# Shaping a nanobody against ThiS

The target is the sulfur carrier protein ThiS from Actinomycetes: MTVTVNGEATELAEDSTVEHVLARHLGPERATSGVAVALNGEVVLRTEWSARRLRPHDRLEVLAARGGG

The starting nanobody, numbered sequentially rather than by an antibody scheme: QVQLQESGGGLVQAGGSLRLSCAASGSTSRIRIMGWYRQAPGKEREFVAGIIRPGGTDYADSVKGRFTISRDNDTVYLQMNSLKPEDTAVYYCAALVSRTPSGSGSDNYWGQGTQVTVSS

Backbone model:
């Protein structure tokens, strides 16, 4: 299924969660406690990430700190 | 293109309060998320709070119940209460901004930071 992450088309397996997408987007050194996440314009709390499943055409927006700026 | 300007930092006694402001200018209609990060000496930059729309907020566990993020138009505020020496850091405003009006692609923008010092 296709979603967007920060405006970029992204192919996901069926039943992918927000946590799965964040791990792919941020890489293996995930700053999972160091990001703000919106799904379709609504905040997704860190405690919801592992349970929140994505649907086709969902829009995920991620504000994350990168090392060194 | 978005510019972020922080203000409101300073020196405060433990238990005290400060209110930080971040004014955004430029292509502000494309801002998707705004938030605050902080960096203490010798530590990595860490998330403090984020806001998407009025009511859509999230906080780091270390500041929940003490800090409140809010937004008024293109200005974001961080109300910091019950401050502790451990809150001492440079606080940075951050924004996720779409590259185009249609929402294709997004980039992070950062302010220059404002110092908060909490003395014991």
């Amino acid at each position: 299924m296709t979603v967007t992450v920060n405006g970029e088309a992204t192919e996901l397996a069926e039943d992918s969660t927000v946590e799965h997408v964040l791990a792919r987007h941020l890489g293996p050194e995930r700053a999972t406690s160091g990001v703000a996440v919106a799904l379709n314009g609504e905040v997704v709390l860190r405690t919801e990430w592992s349970a929140r499943r994505l649907r086709p055409h969902d829009r995920l927006e991620v504000l994350a700190a990168r090392g060194g700026g | 293109q978005v510019q972020l300007q922080e203000s409101g930092g300073g020196l405060v006694q433990a238990g005290g309060s400060l209110r930080l402001s971040c004014a955004a200018s430029g292509s502000t209609s494309r801002i998707r998320i705004m938030g605050w990060y902080r960096q203490a000496p010798g530590k990595e930059r860490e998330f403090v709070a984020g806001i998407i729309r009025p009511g859509g907020t999230d906080y780091a566990d270390s500041v929940k119940g003490r800090f409140t993020i809010s937004r008024d138009n293109d200005t974001v505020y961080l109300q910091m209460n019950s401050l502790k020496p451990e809150d001492t850091a440079v606080y940075y405003c951050a924004a996720l901004v779409s590259r185009t009006p249609s929402g294709s692609g997004s980039d992070n923008y950062w302010g220059q930071g404002t110092q908060v010092t909490v003395s014991s």

Every structure and binding outcome here is computed, and none has been measured.

## 1. G50N

Is predicted binding better after G50N, or not? It's worse. The binder's G50, in CDR2, only grazes target A36, and with asparagine there the model finds no reliable binding pose. There may be too little room for the added side chain. The starting design remains the parent.

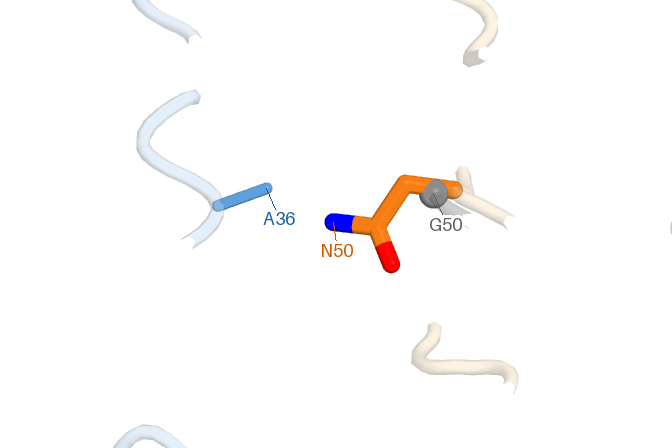
G50N beside target A36, with the old residue in gray, the new one in orange and the target in blue. Only one of the repeated predictions is pictured each time, with dashes for its possible hydrogen bonds; the text goes by what most predictions agree on, which may be fewer bonds.

## 2. I52A + G105D

Would I52A + G105D count as affinity maturation? No, predicted affinity erodes. In the parent, I52 rests against target A38 and V43, while G105 in CDR3 forms a backbone hydrogen bond with target G7. The new design cannot be placed confidently. Lost packing or added charge could be responsible, and neither mutation is kept.

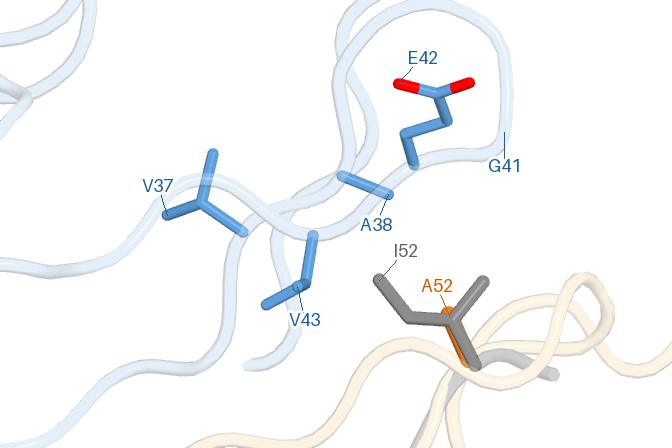
I52A laid onto the parent's pose, near target A38, G41 and V43.

## 3. I52V

Would I52V make the binder better? Probably, yes, according to the prediction. Valine is one carbon smaller but keeps the contacts with target A38 and V43, and binder D58 gains a salt bridge to target R46. The shorter side chain may let CDR2 settle more comfortably. This design becomes the parent.

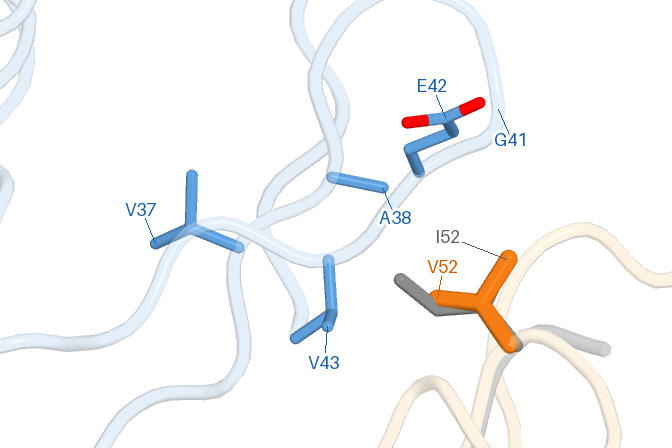
I52V with target A38, V43 and their neighbours.

## 4. I33V + S106N

In which direction does I33V + S106N push predicted binding? Steeply downward. The parent's I33, in CDR1, lies against target A36, A38, E61 and L63, and its S106 pairs backbone to backbone with target N6. No convincing complex emerges after the change. Trimming such a well-surrounded isoleucine may leave a gap, though asparagine could equally disturb CDR3. Both mutations are dropped.

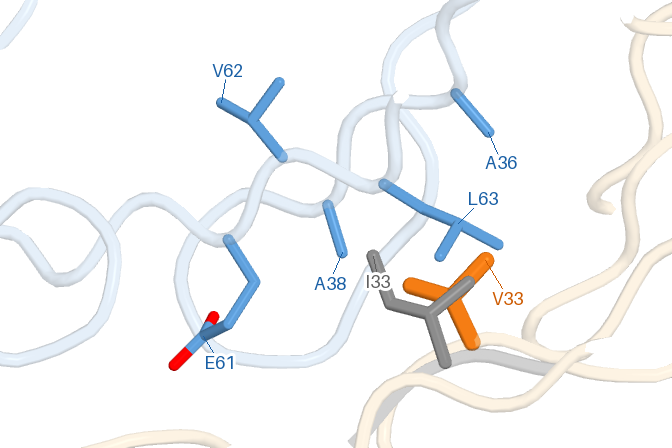
I33V among target A36, A38, E61, V62 and L63.

## 5. L96I

Is complex formation favoured or disfavoured by L96I? Disfavoured, in the model. Binder L96, in CDR3, touches target N6, E61 and L63, whereas the isoleucine design has no dependable pose. The two residues are the same size, but isoleucine branches closer to the backbone, which suggests that shape matters here. Leucine stays.

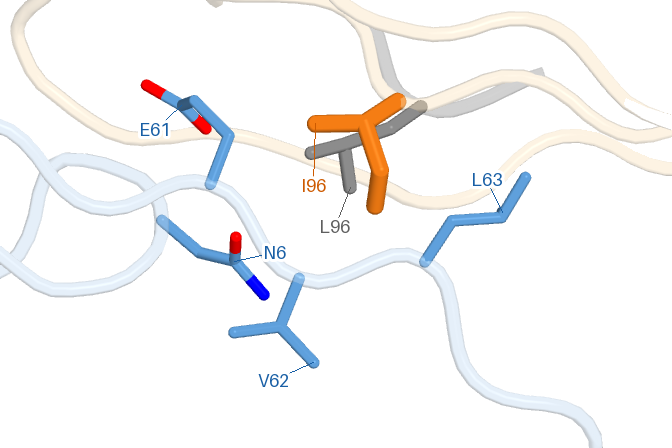
L96I near target N6, E61, V62 and L63.

## 6. R32Y

Is binding expected to be better after R32Y? No, it comes out worse. The binder's R32, in CDR1, lies along target E61 and forms a salt bridge with it. Tyrosine has no positive charge to offer that carboxylate, which may be why the pose becomes uncertain. The parent keeps arginine.

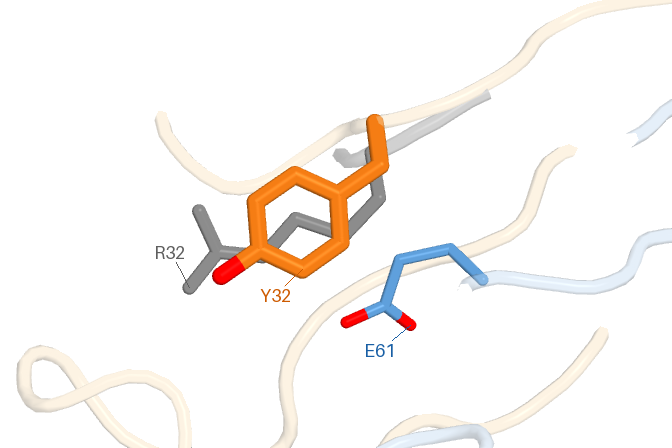
R32Y beside target E61.

## 7. D58G + D107Y

Would D58G + D107Y mature affinity? No, computed affinity falls sharply. The parent's D58, in CDR2, touches target L45 and holds target R46 through a salt bridge and a hydrogen bond to its backbone. Binder D107 has no lasting target contact. The mutant gives no trustworthy pose, perhaps because glycine strips away the side chain at 58, or because tyrosine reshapes CDR3. Neither is carried forward.

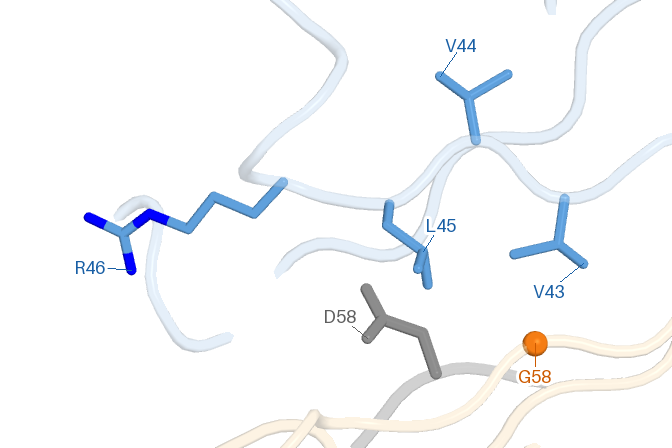
D58G near target V43, V44, L45 and R46.

## 8. G103L

Would G103L improve the binder? Probably not; predicted binding looks unchanged. G103, in CDR3, only brushes target G7. Leucine reaches target R59 instead, and binder D61 gains a salt bridge with target R46. These additions bring no clear benefit, so a new contact need not mean a better design. The parent stands.

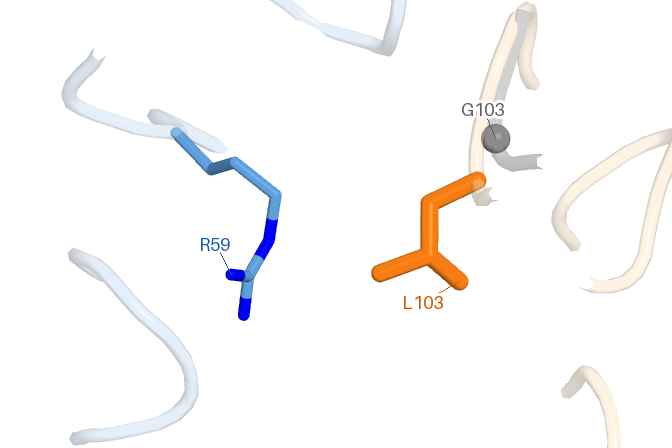
G103L beside target R59.

## 9. D58A

Which way does D58A push modelled binding? Downward. Alanine cannot reproduce the aspartate's hydrogen bond or salt bridge to target R46, and the binder is no longer placed with confidence. Made alone, this mutation suggests that giving up the contacts at 58 without replacing them is costly. It is discarded.

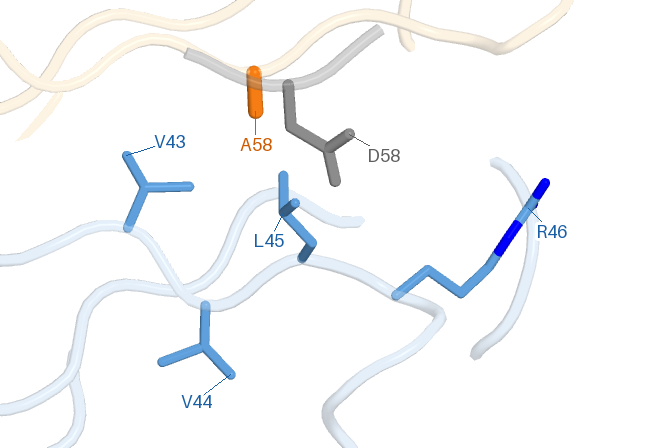
D58A alongside the target stretch from V43 to R46.

## 10. N108Y

Does N108Y favour or disfavour the complex? Neither; predicted formation is about the same. Binder N108, in CDR3, hydrogen-bonds to the backbone of target A64. Tyrosine bonds to the backbones of both V62 and A64 and lies against target L63, A64 and R66. Elsewhere, binder S106 gains a hydrogen bond to the target's N6 backbone, but D58 loses its salt bridge to target R46. Gains and losses may cancel, and asparagine is retained.

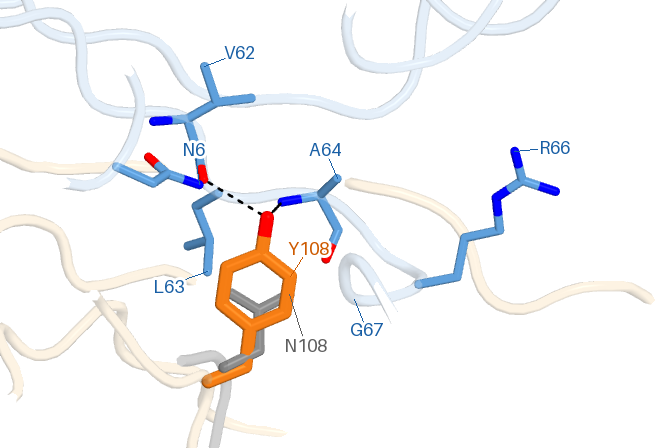
N108Y with target V62, L63, A64 and R66 among the surrounding residues.

## 11. D58T + A95S

Is predicted binding better after D58T + A95S, or not? Better, yes. Threonine trades the aspartate's contacts with target L45 and R46 for packing against target A36 and V43, a nonpolar patch that plausibly suits its methyl group. Binder residue 95 hardly reaches target L63, before or after. Binder D61 picks up the salt bridge to target R46, and S106 adds a hydrogen bond to the target's N6 backbone. The credit cannot be divided between the mutations, and both enter the new parent.

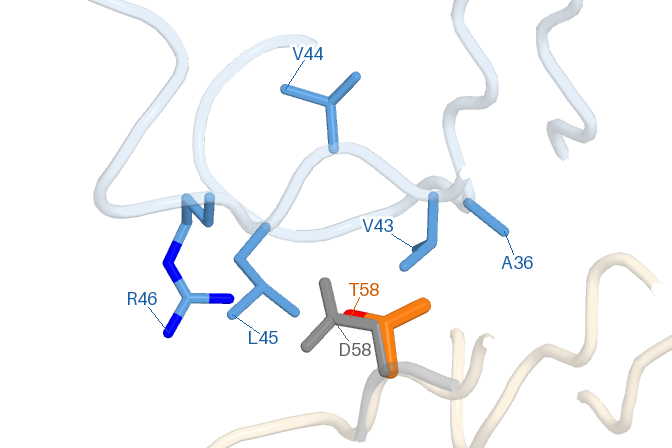
D58T among target A36, V43, L45 and R46.

## 12. V52S + S95A

Would V52S + S95A be an affinity-maturing change? No, it erodes predicted affinity badly. The parent's V52 nestles against target A38, G41 and V43, while serine offers just a hydrogen bond to the G41 backbone. Binder P54 now meets G41 too, but I33 loses target V62 and S106 loses its extra bond to target N6. Lost nonpolar packing is a likely cause, although the return to A95 may contribute. The parent is unchanged.

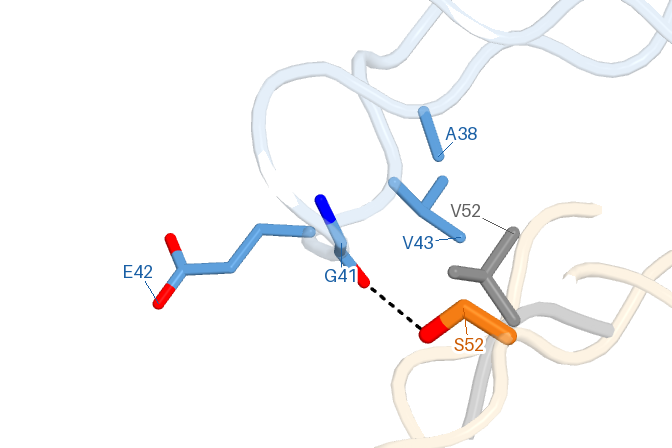
V52S near target A38, G41, E42 and V43.

## 13. V52Y

Would V52Y make a better binder? Probably not; it looks far worse in the model. Tyrosine still touches target A38 and G41 but gives up V43. Again, binder I33 loses target V62, and S106 its extra bond to target N6. The ring seems too bulky for this site and may shift the wider interface. Valine stays.

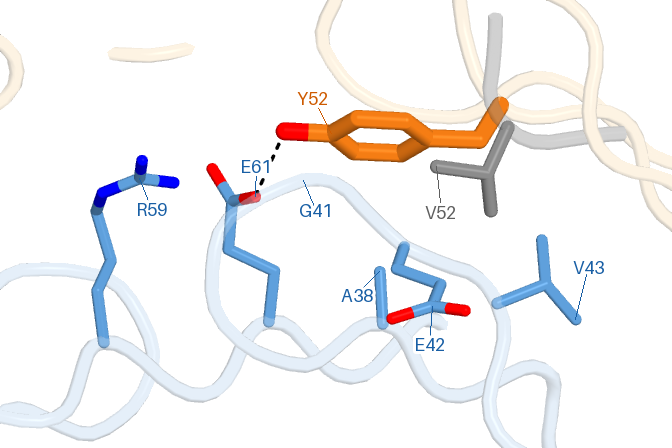
V52Y with target A38, G41, V43 and nearby residues.

## 14. S95N + N108G

Where does S95N + N108G push predicted binding? A long way down. The parent's S95 scarcely meets target L63, and its N108 bonds to the backbone of target A64. With both changed, no reliable pose is found. Glycine has no side chain for that bond, and asparagine may crowd the base of CDR3, so either could be at fault. Both are dropped.

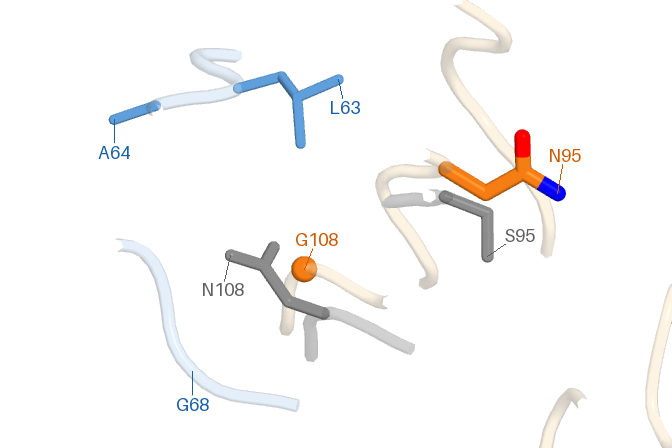
S95N + N108G near target L63, A64 and G68.

## 15. G105E

Is complex formation favoured or disfavoured by G105E? Strongly disfavoured, by prediction. The binder's glycine pairs with the backbone of target G7, whereas glutamate ends up near the like charge of target E8. Binder Y37 also loses its packing against target L63, and S106 its extra bond to target N6. Repulsion is a plausible cause, consistent with the earlier design containing G105D, though the loop may also need glycine's flexibility. G105 is kept.

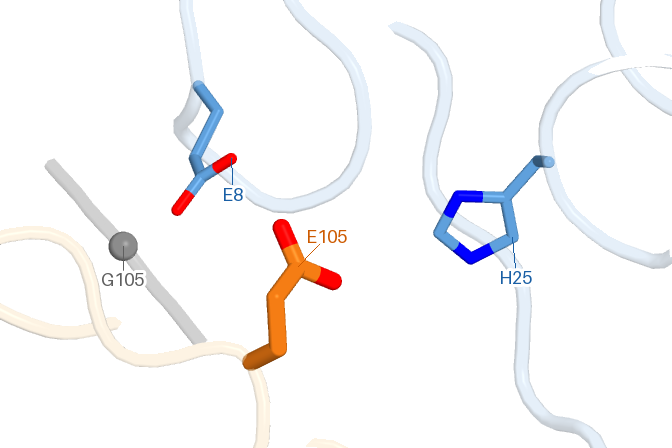
G105E near target E8 and H25, with the parent laid onto the new pose.

## 16. G103T

Is computed binding better after G103T? No, it's worse. Glycine's faint touch on target G7 gives way to no persistent contact, and binder S106 loses its extra bond to target N6. Direct contacts explain little here. Since leucine is tolerated in an earlier parent, threonine's branching near the backbone may be what unsettles the loop. The mutation is discarded.

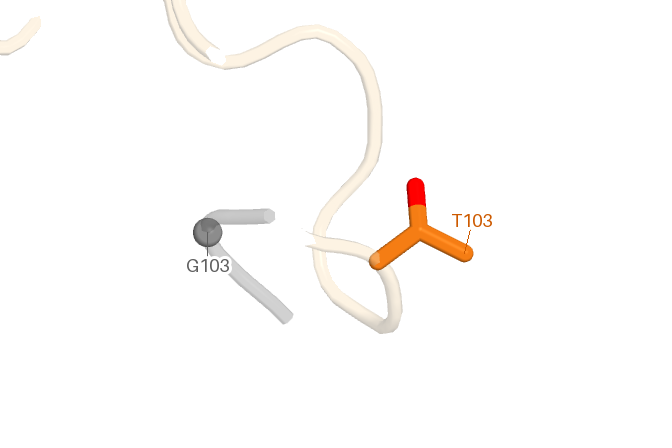
G103T with the parent laid onto the new pose and no target residue close enough to draw.

## 17. S95D

Would S95D count as maturing affinity? No, expected affinity drops steeply. Binder S95 only skims target L63, so lost contact hardly explains why the aspartate design lacks a credible pose. A larger, charged residue may disrupt the base of CDR3. Serine remains.

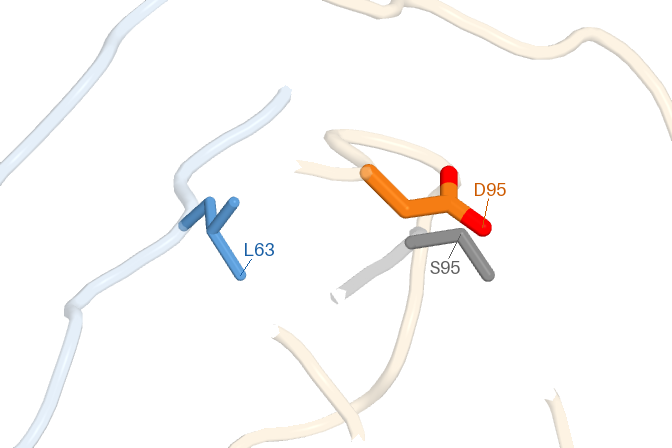
S95D beside target L63.

## 18. P54S

Would P54S make the binder better? Probably, yes; predicted binding improves. P54, in CDR2, has no regular contact with the target. Serine hydrogen-bonds to target E42 and to the backbone of target G41, as proline's nonpolar ring cannot. That apparently outweighs binder V52 losing contact with target A38, and the mutation is kept.

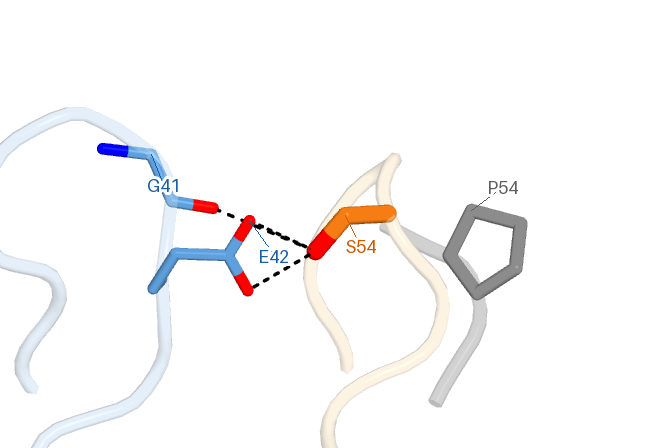
P54S beside target G41 and E42.

## The resulting nanobody

The best design carries I52V + P54S + D58T + A95S: QVQLQESGGGLVQAGGSLRLSCAASGSTSRIRIMGWYRQAPGKEREFVAGIVRSGGTTYADSVKGRFTISRDNDTVYLQMNSLKPEDTAVYYCASLVSRTPSGSGSDNYWGQGTQVTVSS

It is predicted to bind far better than the starting nanobody, with moderate confidence in the modelled interface.

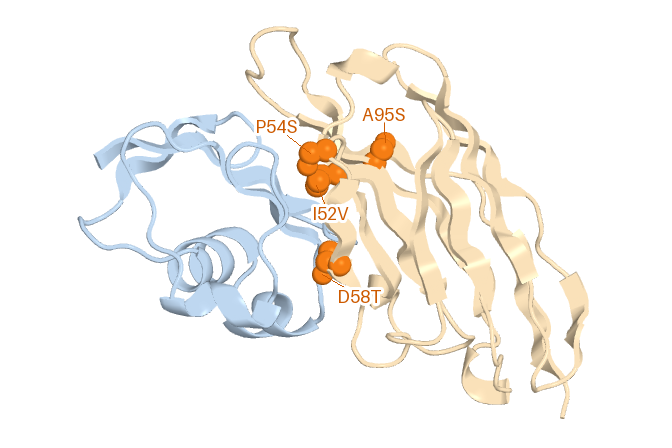
The final complex, with ThiS in pale blue, the binder in pale orange and the side chains that differ from the start as orange spheres.

## What ThiS wants from a binder

The predictions favour a largely nonpolar core over target A36 and the stretch from E61 to A65. Binder I33 and L96 sit here, with leucine preferred to isoleucine at 96. Framework residues Y37, F47 and W110 add aromatic contacts, though their importance is untested. Beside target E61, binder R32 does better than tyrosine, even though the final model shows packing there without the salt bridge.

In CDR2, they favour a compact hydrophobic residue at 52 against target V43, and a small hydrogen-bonding one at 54 for target G41 and E42. Threonine at 58, over target A36 and V43, is favoured together with serine at 95.

In CDR3, they favour keeping the backbones of G105 and S106 paired with target G7 and N6. Either asparagine or tyrosine at 108 can bond to the backbone of target A64.

The predictions argue against an acidic residue at binder position 105 near target E8, a bulky ring at 52, asparagine at 50, alanine at 58, threonine at 103 and aspartate at 95. Positions 50, 95 and 103 show that a residue with little target contact is not necessarily free to change.